Q: The target is a pyridoxamine 5'-phosphate oxidase-related FMN-binding protein from Halobacteria.

Target sequence: MEIVENTLESSIDEVLARPLFCFLGTTAPTGEPRVSPLWFLWEDEYVWILGDTVGKSYTGRIEARPESAVAVVDAEPTSGRVHHVGMRGRAELVALDADRVRRLLGNYLGDDPDQWDPRFVDLDPERWSFVRFSPETVVARDQSFAPSLADE

Starting binder: MEKREYSEEEFKKIYEGILQITHVAMGFDIDPNSPEFVNITMALVMQNAHQYMVKEQYKKFLNYVLENMTEEQRKIFEESKDDMGLIAYAFIN

The two are predicted to dock like this:
């Protein structure tokens, strides 16, 4: 991948390690852009997303057209801190890896799967796949602002 | 920042800040009744609750936002659930 711009004082890896949403940009068959907010894992220089191939339309859009974008925004509105990572690249569906599923879900649900909501236990590998996003270009920016809503 | 309880006045400030951040990220001429604006706004709402609020407030903040968005935006959110990650949405709901 090519880092086109980076104005963060922290590393890109530190932003992408946080349990944030990514915003997956895909293209509908009609050519219309779509944005899907999703949990993700940043690992091995890929963005990994769980995809329900039956219940979620972004998986079918990726199969039809792999060109995609991913944005991650770490924003704290009361301080006005905003760190933005924007990526362009390609996505594909790949088979689940049980350990990677556990690492992804652990980022959001905690490290003890016995405490997870049962809906996240034993995802059916015939129905679920990973969306593996391969970044080709990366732009990382500190977009922090002075909050206009603060009573300072 | 440590997780805490937020007041309803703080909910208002956070929601208004999220709307400003969404406009910064998408441009100030974006239609606030577009699915893109609503989905990004709601994802940031859920992310903020998860990052900064105690678990007991997740639904309370989400409901505050739903009650304070426009009827058209609320309809768009309901219609856009297919584009949101089922896992992330189910975690908050």
């Amino acid at each position: 991948m090519e880092i086109v711009e980076n104005t963060l004082e922290s590393s890109i890896d530190e932003v992408l390690a946080r349990p944030l949403f990514c915003f997956l940009g895909t293209t509908a068959p009609t050519g219309e852009p779509r944005v899907s907010p999703l949990w993700f894992l940043w690992e091995d220089e890929y963005v990994w997303i769980l995809g329900d191939t039956v219940g979620k339309s972004y998986t079918g859009r990726i199969e039809a057209r792999p060109e995609s974008a991913v944005a991650v925004v770490d924003a704290e509105p009361t301080s006005g801190r905003v760190h933005h990572v924007g990526m362009r690249g390609r996505a594909e569906l790949v088979a689940l890896d049980a350990d990677r599923v556990r690492r992804l879900l652990g980022n959001y649900l905690g490290d003890d799967p016995d405490q997870w909501d049962p809906r996240f236990v034993d995802l059916d590998p015939e129905r679920w796949s990973f969306v593996r996003f391969s970044p080709e270009t990366v732009v990382a920016r500190d977009q922090s602002f002075a909050p206009s809503l603060a009573d300072e | 920042m440590e997780k805490r309880e937020y007041s309803e006045e703080e909910f208002k400030k956070i929601y208004e800040g999220i709307l400003q951040i969404t406009h910064v990220a998408m441009g100030f001429d974006i239609d606030p009744n577009s699915p893109e604006f609503v989905n990004i706004t709601m994802a940031l709402v859920m992310q903020n609750a998860h990052q900064y609020m105690v678990k007991e407030q997740y639904k309370k903040f989400l409901n505050y936002v739903l009650e304070n968005m426009t009827e058209e935006q609320r309809k768009i959110f309901e219609e856009s659930k297919d584009d949101m990650g089922l896992i992330a949405y189910a975690f908050i709901n």

All structures and effects on binding here are computed predictions, not measurements.

What happens when the binder takes K to V at position 13 and A to L at position 43?

A: Predicted binding is reduced, so the starting design remains the incumbent. In the binder's first helix, V13 reaches target P77, T78 and L149. In its second, L43 keeps alanine's contacts with target F21 and P37 but loses F23, and the binder shifts. Leucine may be too bulky here, though either substitution could be responsible.

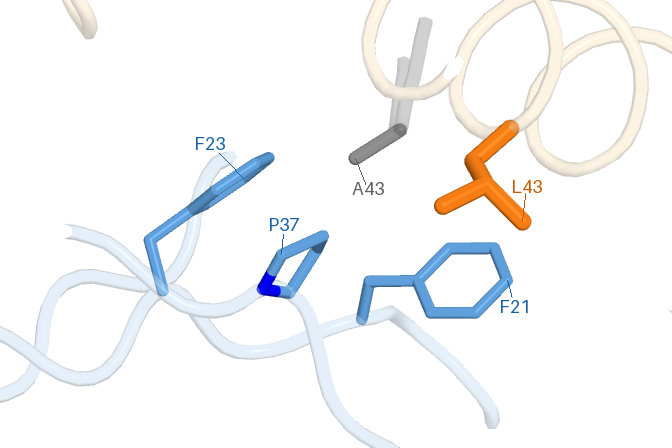
A to L at position 43 is shown near target F21, F23 and P37, with the old side chain gray, the new one orange and target residues blue. Throughout, dashed lines are the polar contacts of just the one model drawn; the text goes by what most predictions agree on, which may be fewer bonds.

Q: What about L to V at position 44, Y to Q at position 52 and D to G at position 82?

A: The modelled interface deteriorates sharply, and the incumbent stays. Originally, binder L44 rests against target F23, while binder Y52 contacts target E76 and hydrogen-bonds to R81. Binder D82 only grazes target K56. The mutant cannot be placed reliably, so its contacts are unknown.

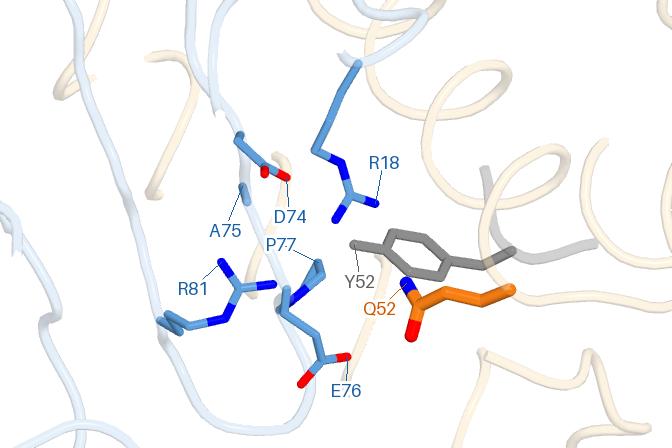
Y to Q at position 52 is shown with target E76, P77 and R81.

Q: And A to V at position 25?

A: Predicted binding is improved, making this mutant the incumbent. Alanine has no stable target contact, whereas valine reaches from the first helix to V73 and H84 on the target's strands, probably filling a gap with nonpolar surface. Binder V24 also gains a backbone hydrogen bond to target Q143 and contact with F145, and binder L44 meets target V73.

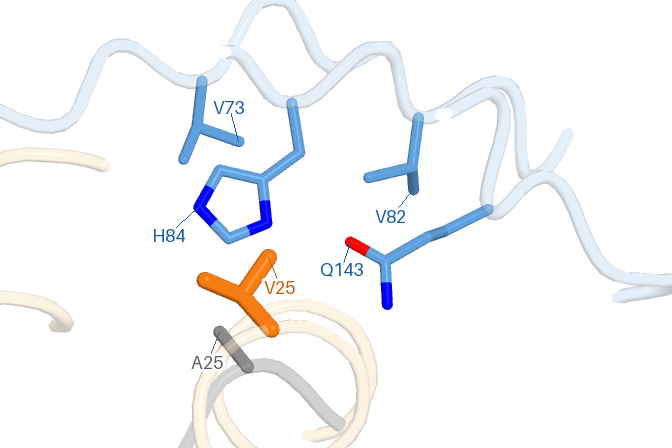
A to V at position 25 is shown with target V73, V82, H84 and Q143.

Q: What does N to L at position 48 do?

A: It leaves predicted binding essentially unchanged and is not kept. Both side chains lie against P77 in a target loop, suggesting that asparagine's polar amide is dispensable.

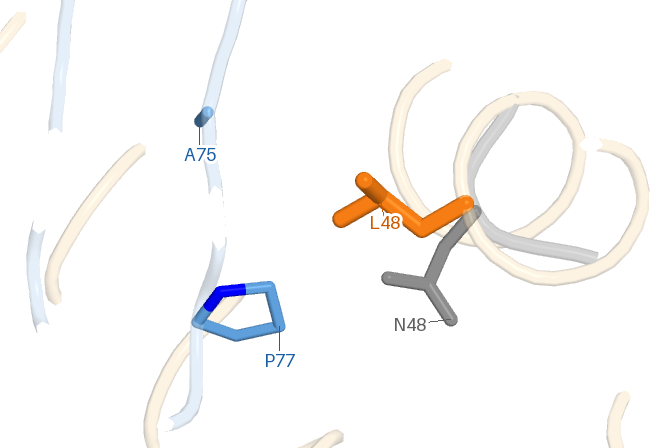
N to L at position 48 appears beside target A75 and P77.

Q: How do Q to E at position 20 and L to K at position 44 fare?

A: Predicted binding is greatly reduced, and both are dropped. Binder E20 retains contact with target F145 and hydrogen bonding to S148, and adds P147. Binder K44 still touches target V73 but loses F23, while binder V24 and V25 lose target Q143 and H84, respectively. A charge in this nonpolar patch is a plausible cause, although lysine is not tested alone.

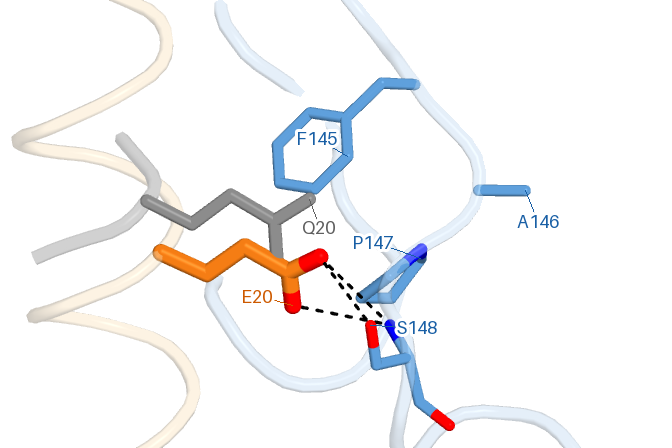
Q to E at position 20 appears with target F145, P147 and S148.

Q: What about A to V at position 43 with G to D at position 85?

A: The modelled interface deteriorates badly, so the incumbent holds. Binder V43 adds target F21 to its contacts with F23 and P37, but its neighbor L44 loses F23. In a binder loop, D85 touches target L38 and lacks glycine's backbone hydrogen bond to target P37. Either position may need a small residue.

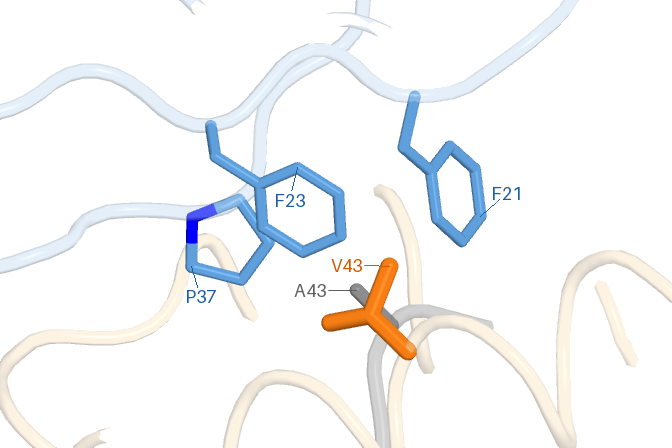
A to V at position 43 is drawn among target F21, F23 and P37.

Q: And Q to H at position 47 with N to Y at position 48?

A: There is a large reduction in predicted binding, and neither is kept. Binder Q47 hydrogen-bonds to the backbone of target F21 and V73; histidine lies against target L20 and F21 without those bonds. Binder Y48 still meets target P77, but binder V25 and L44 lose contacts. Glutamine's amide, which can both donate and accept hydrogen bonds, may be the important loss.

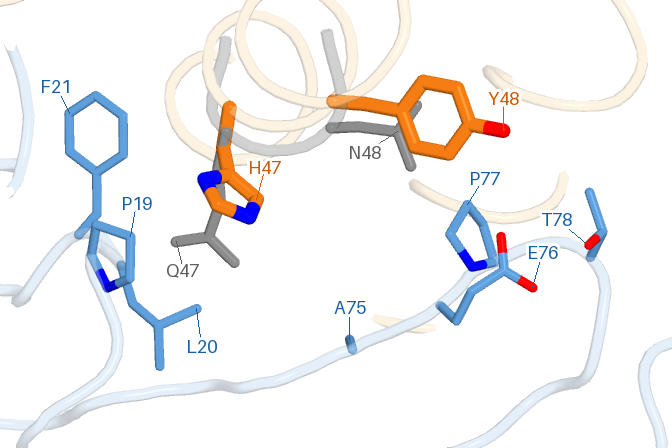
Q to H at position 47 and N to Y at position 48 appear with target L20, F21 and P77.

Q: What follows from H to Q at position 50 and D to E at position 83?

A: The modelled interface improves, and this mutant becomes the incumbent. Position 50 only skims the target either way. In the binder's fourth helix, E83 keeps the salt bridge to target R61 and bonds to S36 through its side chain instead of its backbone, giving up target R34 and S57. Binder Q51 and D82 gain hydrogen bonds. Glutamate's longer reach may fit better, but the two effects cannot be separated.

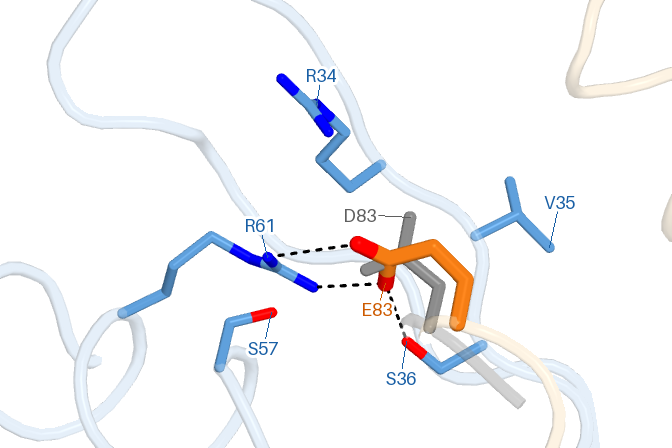
D to E at position 83 is shown with target R34, S36, S57 and R61.

Q: How about I to V at position 40 and A to G at position 43?

A: Predicted binding is improved, and both join the incumbent. Binder V40 keeps isoleucine's contacts with target F23 and V35, while G43 only brushes the F23 and P37 surface where alanine sits. The hydrogen bonds just gained by binder Q51 and D82 disappear. The contacts do not explain the gain, though smaller residues might let the second helix settle more comfortably.

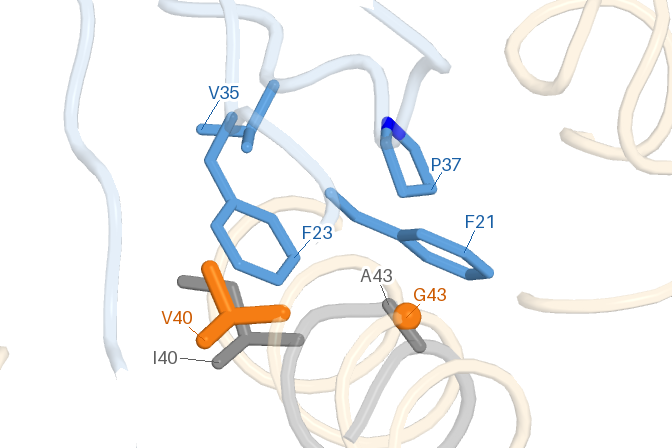
I to V at position 40 and A to G at position 43 appear with target F21, F23, V35 and P37.

Q: What of I to Y at position 18, Y to H at position 52 and E to Q at position 83?

A: The modelled interface deteriorates, leaving the incumbent in place. Binder Y18 preserves contact with target P77, but H52 loses tyrosine's contact with target E76. Binder Q83 still bonds to target S36 but, being neutral, forms no salt bridge with R61. Either loss could matter.

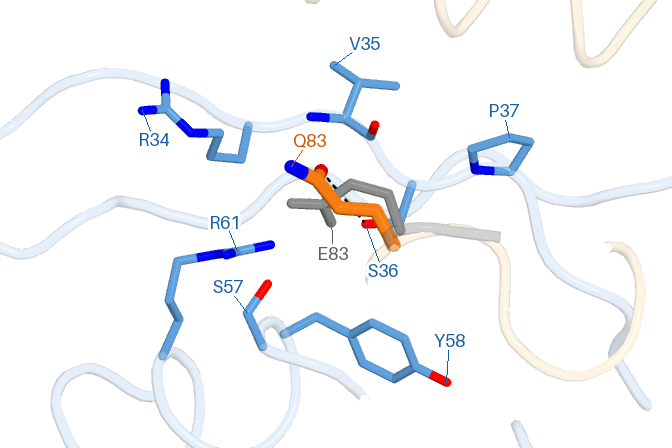
E to Q at position 83 is drawn near target S36 and R61.

Q: And I to A at position 87?

A: Predicted binding is about the same, and isoleucine stays. From the binder's fifth helix, alanine still touches target F21 and W39 while losing L38, so the extra bulk seems to contribute little.

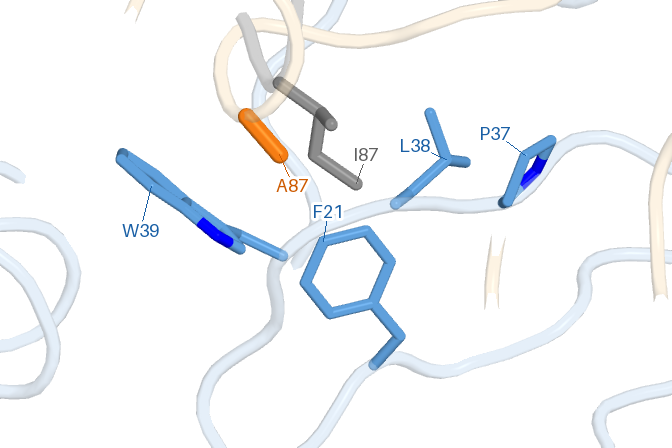
I to A at position 87 is shown with target F21, L38 and W39.

Q: What happens with Q to H at position 20, N to F at position 48 and A to E at position 90?

A: The modelled interface improves, and all three are carried forward. Binder H20 stays against target F145 but loses a hydrogen bond to the S148 backbone. Binder F48 and E90 keep their predecessors' partners, target P77 and W39. Aromatic rings often sit well against proline and phenylalanine, which may help, but no single substitution can take the credit.

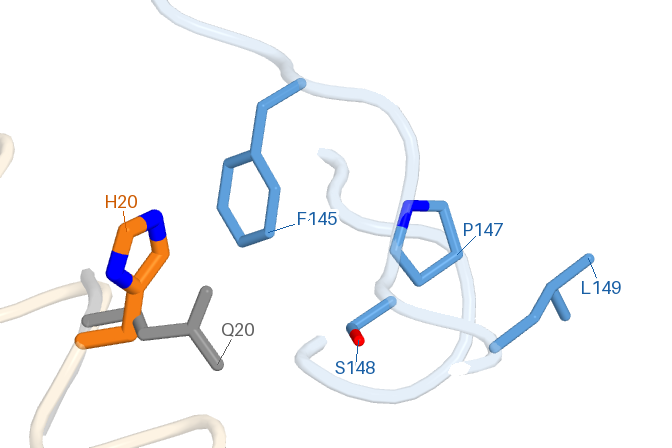
Q to H at position 20 appears beside target F145, P147 and S148.

Q: How does E to Q at position 83 fare alongside E to I at position 90?

A: Predicted binding is roughly unchanged, so the incumbent remains. Binder Q83 hydrogen-bonds to target S36 and R61, with no salt bridge, and binder I90 adds target F120 to its W39 contact. The charge at position 83 may be optional, unless the added packing masks its loss.

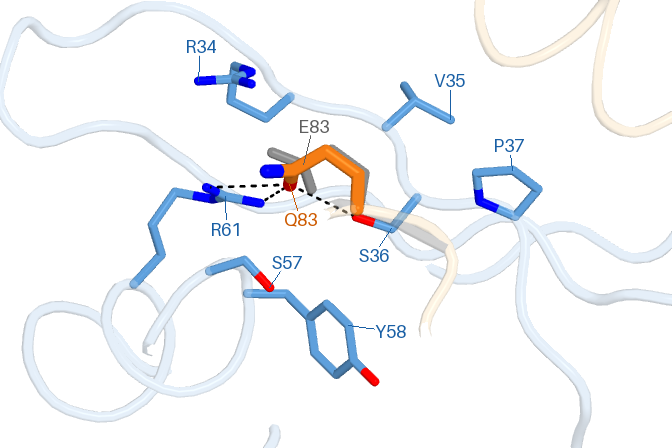
E to Q at position 83 is shown among target R34, S36, S57 and R61.

Q: What about V to E at position 40, Y to V at position 89 and N to Q at position 93?

A: The modelled interface holds about level, and none is adopted. Binder E40 keeps target F23 but loses V35. Like tyrosine, binder V89 contacts target R119 and F120 and bonds to R119 through its own backbone, which needs no aromatic ring. Position 93 remains peripheral.

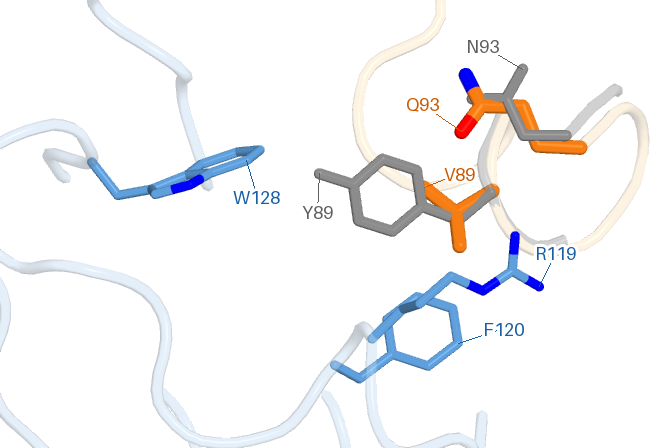
Y to V at position 89 and N to Q at position 93 appear with target R119, F120 and W128.

Q: And L to Y at position 44 with Y to E at position 89?

A: Predicted binding is reduced, and the mutant is set aside. Binder Y44 adds target A75 to F23 and V73, and binder E89 adds a salt bridge to target R119. However, binder V24, V25 and L86 lose target F145, V73 and L123, respectively. The larger residue at position 44 may crowd its neighbors, outweighing the new contacts.

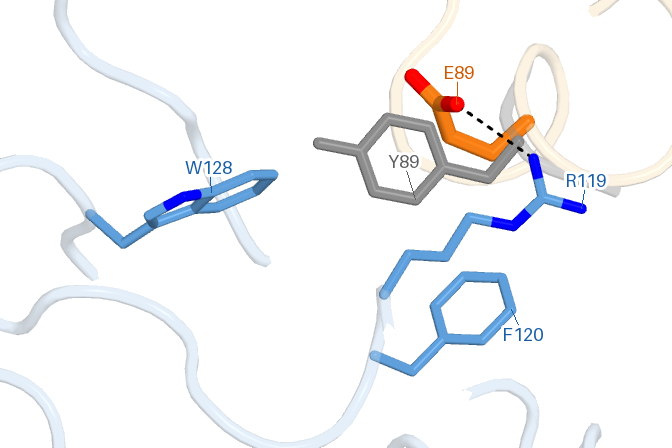
Y to E at position 89 is drawn with target R119, F120 and W128.

Q: Which design comes out best overall?

A: The incumbent with H20, V25, V40, G43, F48, Q50, E83 and E90. Its predicted binding is greatly improved over the start, and its interface is modelled with confidence.

Final binder: MEKREYSEEEFKKIYEGILHITHVVMGFDIDPNSPEFVNVTMGLVMQFAQQYMVKEQYKKFLNYVLENMTEEQRKIFEESKDEMGLIAYEFIN

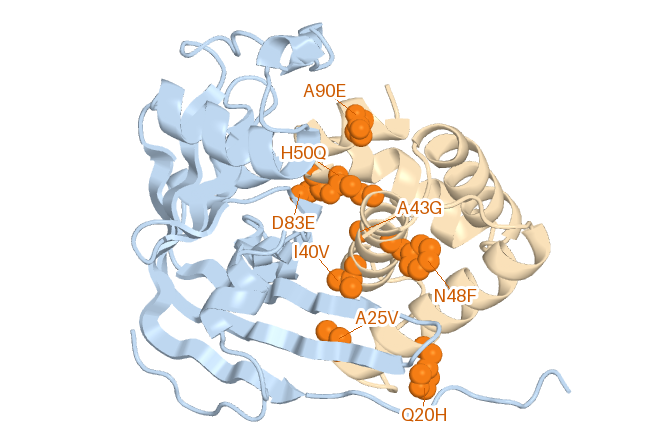
The whole final complex shows the target in pale blue and the binder in pale orange, with side chains that differ from the start as orange spheres.

Q: What does this target want from a binder?

A: The predictions favor nonpolar side chains against the target's strands: binder I21 at target A75 and V82, V25 at V73 and H84, V40 at F23 and V35, and L44 at F23 and V73. Only valine at position 25 shows its benefit in isolation. Binder L86 covers another nonpolar patch around target W39 and F120, while rings at binder positions 20 and 48 meet target F145 and P77.

They also favor hydrogen-bonding residues: binder Q47 for the target backbone, Y52 for target R81, and glutamate or perhaps glutamine at position 83 for target S36 and R61. Binder positions 87 and 89 appear to tolerate smaller side chains.

The cautions all come from combined substitutions, but the predictions lean against enlarging binder positions 43 or 85, replacing Q47 or Y52, and making L44 shorter, bulkier or charged.